# Mutating a minibinder against a hydrogenase maturation protease

The target is a hydrogenase maturation protease from the Patescibacteria group, possibly just one domain of it: MKVYIVGNPLVKVDSLPFKLLPKLRKEFPEVRFEEADPTENFIPENDSIIIDTVVGIDHVRLFTDLDEFVPFSSVSAHDYDLGLHLQLLKKLGKIISVSILGIPISIDVSGKKKVMELLHSLFNRSARNPDVSS

The starting design is an 80-residue minibinder: MKESHRKELNRLAKEVRENIEKVKSQKGAESPPEKQALYFLELALELVELMLENDEFYENFEENKVIFYYGMRRARAALQ

Structure prediction before any mutation:
Amino acid sequence: MKVYIVGNPLVKVDSLPFKLLPKLRKEFPEVRFEEADPTENFIPENDSIIIDTVVGIDHVRLFTDLDEFVPFSSVSAHDYDLGLHLQLLKKLGKIISVSILGIPISIDVSGKKKVMELLHSLFNRSARNPDVSS
Amino acid sequence: MKESHRKELNRLAKEVRENIEKVKSQKGAESPPEKQALYFLELALELVELMLENDEFYENFEENKVIFYYGMRRARAALQ
């Protein structure tokens, strides 16, 4: 399973997913975590997860439908639009499916627990169902 | 296809092709900024060509134009 951390770790509002990365690597040692920059020819693997800071959400939220994510990506702290980027790739057949795990600009212990729960659920479904049924 | 849309799409495709050739002809065209620009320009070109050739892409003309211009903006930003 591939998980991308997107954003700029030096920008305060973007930094939370990068601060979570050491704990994520410890909890999921078999997962391939990679920091990614959409301005540097980024093409995520199919069925991968992208962790991104999302302005305008109150809770950790999984987006499996890009149409639901695009409105939030337009108010991102980035100078790029991840939603439009992914739509471009999908329309051209460069990717088939990706999920976005949206992190609000601040979370507490409950929010960090939710991140872990969502990832466990996603990885357990992938591990139990090696066919296309998931 | 509406004729005004066909003319617009052909003009956009020509513009993208010209930008690709311009970037490829520059000394240092294999450097990271030029490679990033070509990445987005080639994606934008592919999208506009599909809008010209494929009914499904043309049915989504306005949506696909927004995405096309996003690609062009990223290409320009890479070269700044």
């Amino acid at each position: 399973m591939k998980v991308y951390i997107v954003g700029n770790p030096l920008v305060k509002v973007d930094s939370l997913p990068f601060k979570l990365l050491p704990k994520l690597r410890k909890e999921f040692p078999e997962v391939r975590f990679e920091e990614a920059d959409p301005t540097e020819n980024f093409i995520p693997e199919n069925d991968s997860i992208i962790i991104d800071t999302v302005v305008g959400i109150d809770h950790v939220r999984l987006f499996t439908d890009l149409d639901e994510f695009v409105p939030f990506s337009s108010v991102s702290a980035h100078d790029y639009d991840l939603g439009l980027h992914l739509q471009l790739l999908k329309k051209l057949g460069k990717i088939i499916s990706v999920s976005i795990l949206g992190i609000p600009i601040s979370i507490d212990v409950s929010g960090k627990k939710k991140v872990m729960e969502l990832l466990h659920s996603l990885f357990n479904r992938s591990a139990r169902n090696p066919d296309v049924s998931s | 296809m509406k004729e005004s849309h066909r003319k617009e799409l052909n003009r956009l495709a020509k513009e993208v092709r010209e930008n690709i050739e311009k970037v490829k002809s520059q000394k240092g065209a294999e450097s990271p900024p030029e490679k990033q620009a070509l990445y987005f320009l080639e994606l934008a070109l592919e999208l506009v060509e599909l809008m010209l050739e494929n009914d499904e892409f043309y049915e989504n003309f306005e949506e696909n134009k927004v995405i096309f211009y996003y690609g062009m903006r990223r290409a320009r930003a890479a070269l700044q």

The site centers on a target helix bearing Leu84, His85, Gln87, Leu88, Lys91 and Leu92, flanked by loop residues including Thr39, Glu40, Asn41, Tyr80, Asp81 and Lys94. The binder meets it with its second helix (positions 36 to 47) and its third (57 to 74).

All structures and outcomes here are computed, and none is measured in a lab. Each round mutates the running best and is compared with it.

## Round 1: Y70R and R74K

With Y70R and R74K, predicted affinity falls sharply, and the model cannot place the binder reliably. The binder's Tyr70 had rested on the target's Asp81, Leu84 and His85, and its Arg74 on Thr39 and Tyr80. Both also made hydrogen bonds to the target backbone, so either substitution could be responsible.

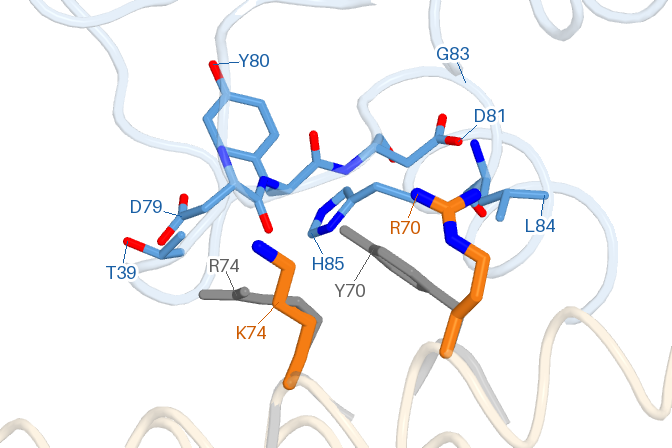
Y70R and R74K laid onto the earlier pose near target Tyr80, Asp81 and His85, with old side chains gray, new ones orange and target residues blue. Here and below, any dashes link polar atoms that lie close in one sampled model; a bond that most other predictions lack is treated as absent in the text.

## Round 2: L47K and F57L

L47K and F57L bring a steep fall in predicted affinity and leave the pose uncertain. The binder's Leu47 had touched the target's Leu88 and Leu92, a greasy patch that probably suits a charge poorly. Position 57 simultaneously gives up the ring that lay against target Lys91.

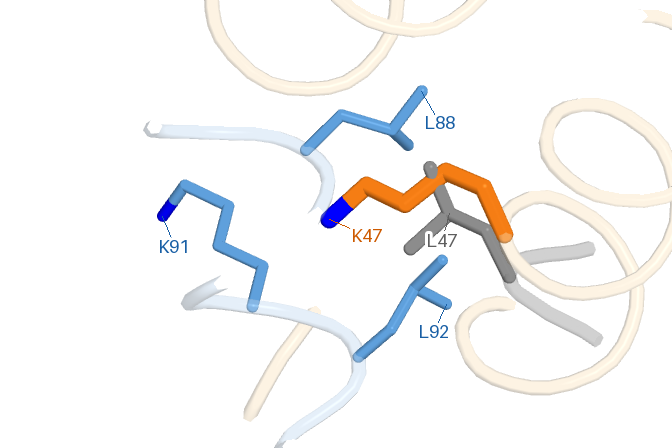
L47K beside target Leu88, Lys91 and Leu92.

## Round 3: Y39F and E46Y

After Y39F and E46Y, predicted affinity falls a long way. Lacking a hydroxyl, the binder's Phe39 loses the hydrogen bond to the backbone of target Phe42. Its Tyr46 still touches target Leu92 but cannot replace glutamate's salt bridge to Lys94. Either loss may contribute.

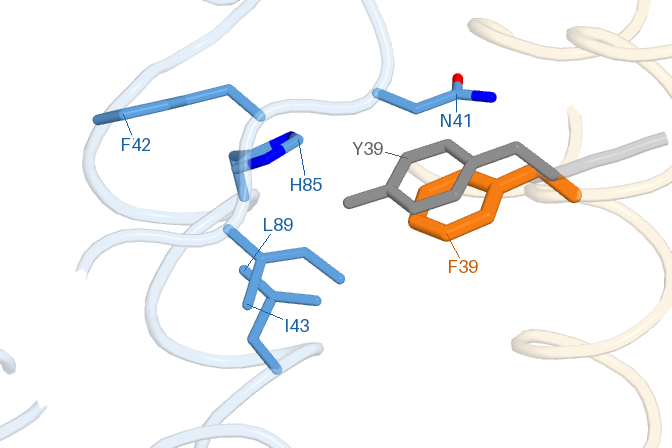
Y39F near target Asn41, Phe42 and Ile43.

## Round 4: I67V, Y70M and R74K

Combining I67V, Y70M and R74K makes predicted affinity fall heavily, with no dependable pose. The binder's Ile67 had lain against target Gln87, Leu88 and Lys91. Trimming it while replacing both backbone-bonding residues from round 1 may disturb too much of the third helix's contact surface.

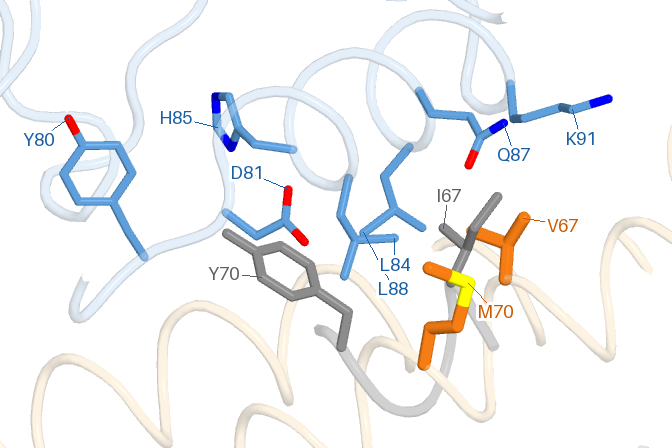
I67V and Y70M near target Leu84, His85, Gln87 and Leu88.

## Round 5: F57A and R74K

Predicted affinity falls with F57A and R74K. The binder's Ala57 no longer reaches target Lys91. Its Lys74, shorter than arginine and without the flat guanidinium group, only grazes target Thr39 and Tyr80 and loses the hydrogen bond to Asp79's backbone.

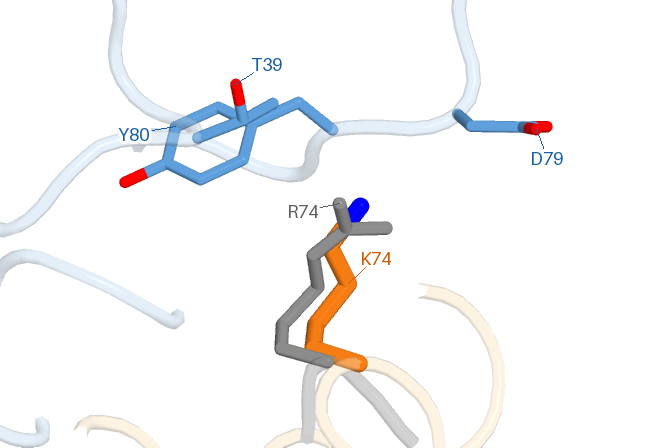
R74K beside target Thr39, Asp79 and Tyr80.

## Round 6: L47T and F57L

For L47T and F57L, the fall in predicted affinity is large, and no convincing pose emerges. Small, polar threonine probably covers the target's leucines poorly. However, F57L is shared with round 2, so neither round isolates binder position 47.

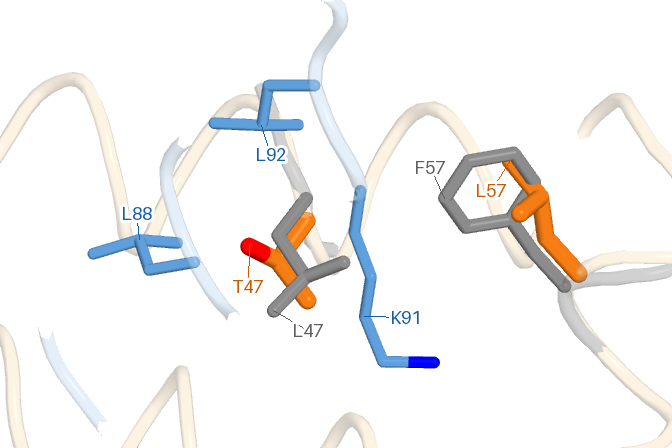
L47T and F57L laid onto the earlier pose near target Leu88, Lys91 and Leu92.

## Round 7: K35Y, Y70E and R74M

Under K35Y, Y70E and R74M, predicted affinity falls. Binder position 35 merely brushes target Asn41 before and after. The binder's Glu70 keeps only target Leu84, while its Met74 touches Tyr80 and His85. Both backbone hydrogen bonds disappear, and the new glutamate may be repelled by target Asp81.

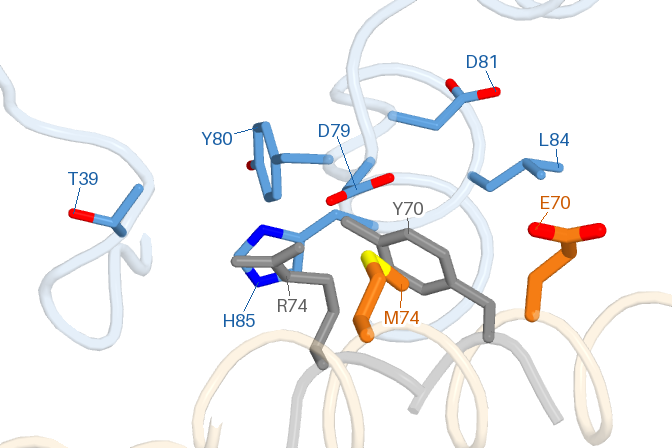
R74M and Y70E near target Tyr80, Asp81, Leu84 and His85.

## Round 8: Y39M and G71A

With Y39M and G71A, predicted affinity rises. The binder's Met39 stays against target Asn41 without tyrosine's hydrogen bond, so that bond appears dispensable. Its Ala71 lightly touches target Leu88 and may steady the helix, since alanine favors helices more than glycine does. Both mutations enter the running best.

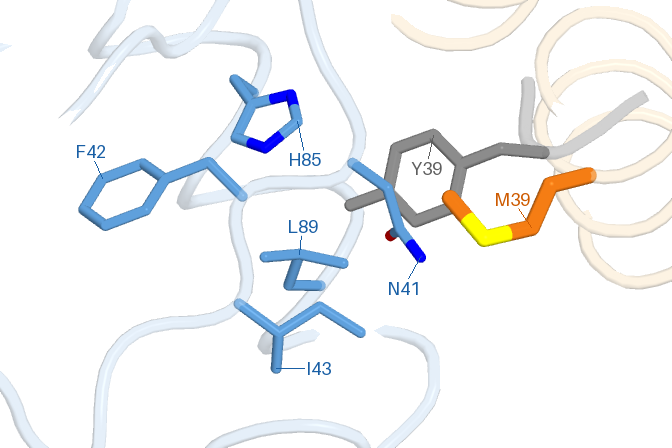
Y39M near target Asn41, Phe42 and His85.

## Round 9: K35R, E53T and R74Q

K35R, E53T and R74Q leave predicted affinity about level and are not kept. Binder positions 35 and 53 make no lasting target contact, and position 74 now only skims the target's loops, whether arginine or glutamine. A new salt bridge from binder Arg73 to target Asp81 may offset any loss.

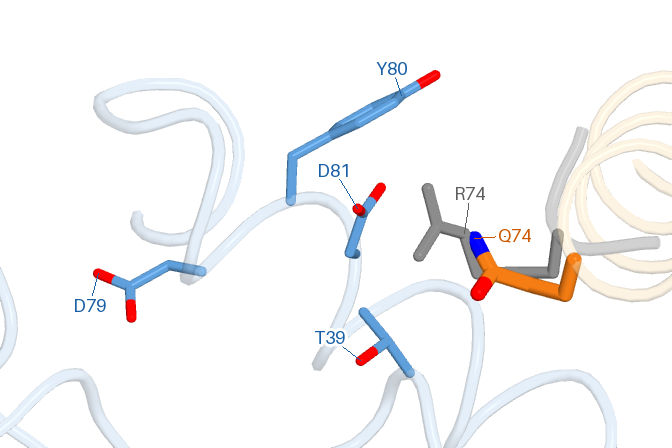
R74Q near target Thr39, Tyr80 and Asp81.

## Round 10: E46I, F57M and I67A

E46I, F57M and I67A together cause predicted affinity to fall steeply, and the binder's placement becomes unreliable. Isoleucine cannot form a salt bridge with target Lys94, and alanine is probably too short to span Gln87, Leu88 and Lys91. The ring at binder position 57 goes too, so the cause remains open.

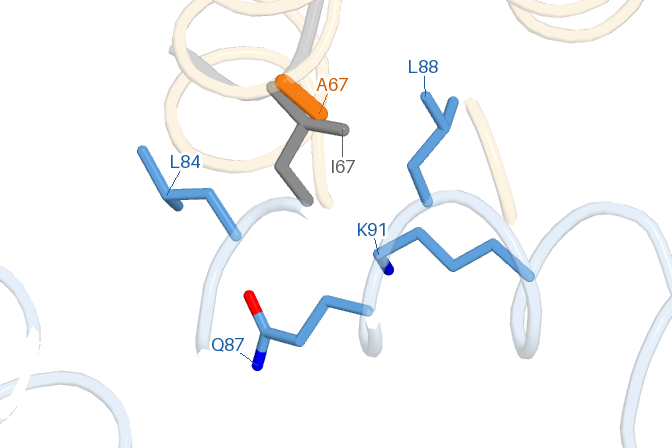
I67A laid onto the earlier pose near target Gln87, Leu88 and Lys91.

## Round 11: K27P, E53T and Y70K

Predicted affinity rises with K27P, E53T and Y70K, and all three are carried forward. The binder's Pro27, in a loop, and its Thr53 make no stable target contact. Its Lys70 keeps only target Leu84, but the pose shifts: binder Lys35 forms a salt bridge with target Glu40, binder Gln36 reaches target Tyr80, and binder Met39 meets target His85. The gain may come from this repositioning.

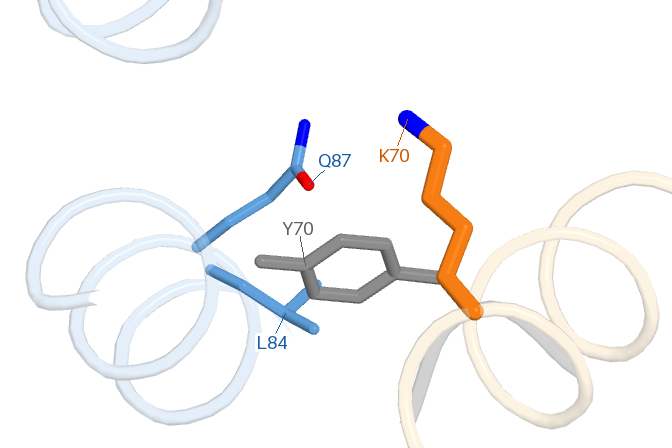
Y70K near target Leu84 and Gln87, with the old binder laid onto the new pose.

## Round 12: M39L, F40V and R74H

With M39L, F40V and R74H, predicted affinity falls sharply. In the shifted pose, the binder's Phe40 nestles among target Tyr80, Asp81, Leu84, His85 and Leu88, whereas valine scarcely reaches Leu88. The binder's His74 loses arginine's salt bridge to target Asp81. These losses look more damaging than M39L, which preserves contact with His85.

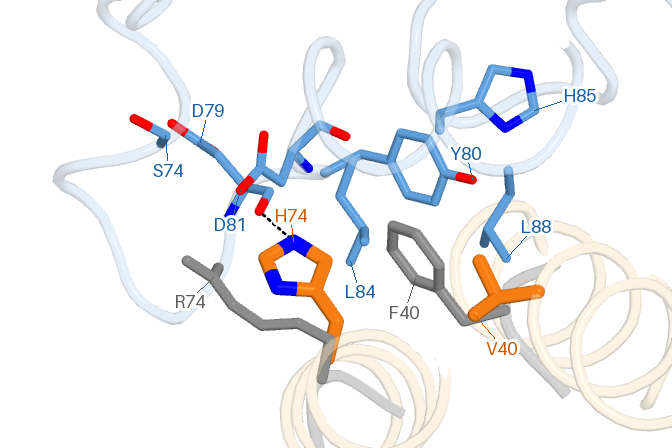
R74H and F40V near target Tyr80, Asp81, Leu84 and Leu88.

## Round 13: L50K and K70M

L50K and K70M barely move predicted affinity, so the running best stands. Binder position 50 grazes target Leu92 either way. Methionine at 70 rests on target Leu84 just as lysine did, suggesting that the positive charge matters little here.

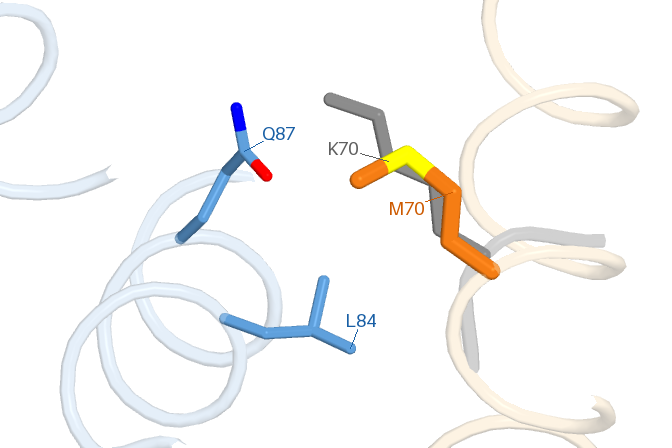
K70M beside target Leu84 and Gln87.

## Round 14: A44G and F57A

After A44G and F57A, predicted affinity rises, and both join the running best. The binder's Gly44 makes no steady contact, and its Ala57 gives up target Lys91 and Leu92. Elsewhere, binder Met39, Leu43 and Leu50 gain contacts with target Asn41, His85 and Leu92, respectively. Smaller side chains may let the second helix settle better. This also hints that R74K drove round 5's fall, although the background differs.

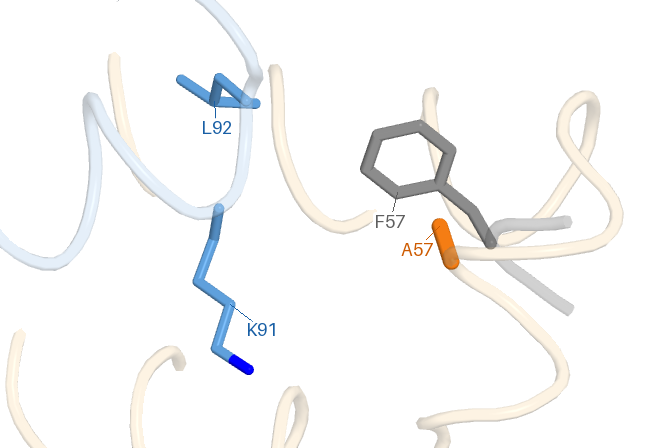
F57A beside target Lys91 and Leu92.

## Round 15: M39W and A71G

M39W and A71G make predicted affinity fall. The binder's Trp39 gains a hydrogen bond to target His85 but loses Thr39, and binder Leu43 trades His85 for Leu92. The bulky ring may nudge its neighbor aside, or restoring glycine at 71 may loosen the helix.

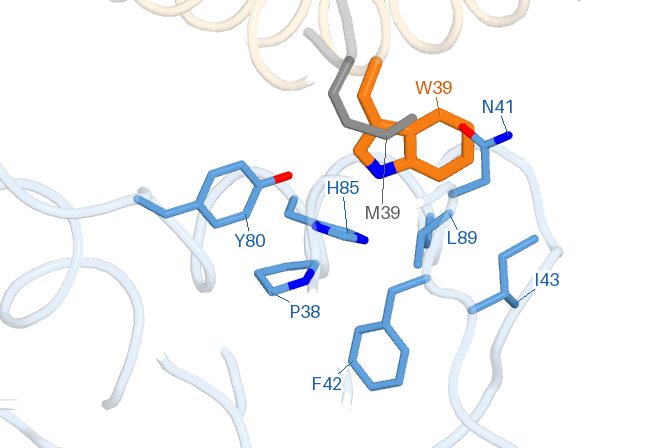
M39W near target Asn41, Tyr80 and His85.

## Round 16: Q36E, L43I and E46D

Although Q36E, L43I and E46D are all conservative, predicted affinity falls. The binder's Ile43 retains target His85 and Leu88, but its Glu36 loses target Thr39. Its Asp46, one carbon shorter than glutamate, drops the salt bridge to target Lys94. Binder Arg74 also loses its bridge to Asp81, so weaker charge pairing is a plausible cause.

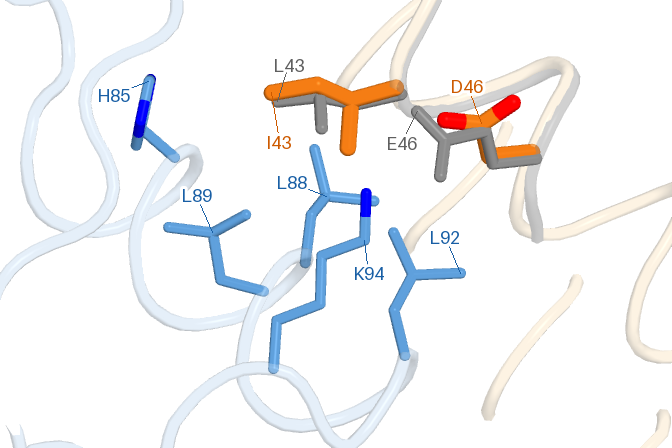
L43I and E46D near target His85, Leu88, Leu92 and Lys94.

## Round 17: L50E and I67V

Predicted affinity holds steady with L50E and I67V, and neither is adopted. The binder's Glu50 has only a faint contact with target Leu92, while its Val67 preserves isoleucine's contacts with Gln87, Leu88 and Lys91. Valine seems large enough in this background.

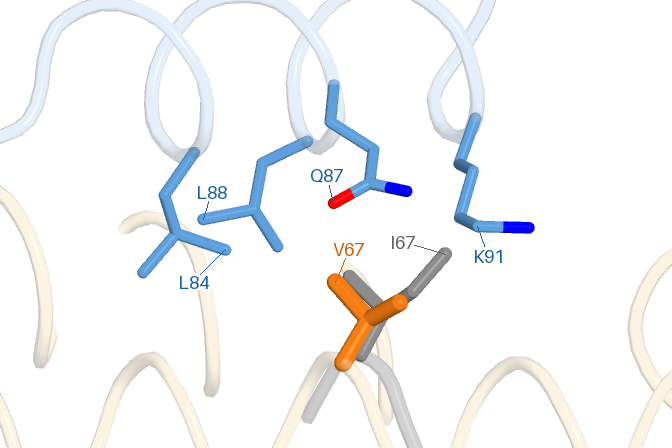
I67V beside target Gln87, Leu88 and Lys91.

## The final design

The overall best comes from round 14 and carries K27P, Y39M, A44G, E53T, F57A, Y70K and G71A. Its interface is confidently modelled, and its predicted affinity is far above that of the starting design.

Its sequence is: MKESHRKELNRLAKEVRENIEKVKSQPGAESPPEKQALMFLELGLELVELMLTNDEAYENFEENKVIFYKAMRRARAALQ

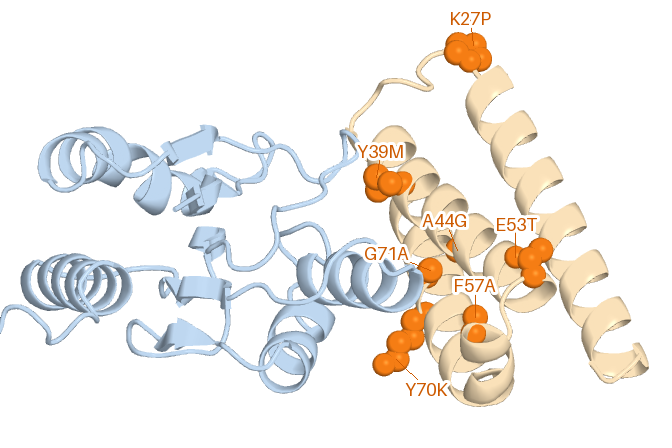
The final complex, with the target pale blue, the binder pale orange and side chains that differ from the start as orange spheres.

## What this target wants

Since mutations always arrive in groups, each position's preference is an inference. The predictions favor a hydrophobic center against the target's Leu84, His85, Leu88 and Leu92. The binder supplies a large ring at 40, flexible methionine at 39, leucines at 43 and 47, and isoleucine or valine at 67.

Around that center, they favor long, complementary charges: binder Lys35, Glu46, Glu63 and Arg74 pair with target Glu40, Lys94, Lys91 and Asp81, respectively. Binder position 70 accepts lysine or methionine, position 50 tolerates either charge, and alanine serves at 57 and 71.

The mutations to avoid are those that accompany falls in predicted affinity: shrinking Phe40, making position 47 polar, replacing Glu46, cutting position 67 to alanine, or putting lysine, methionine or histidine at 74.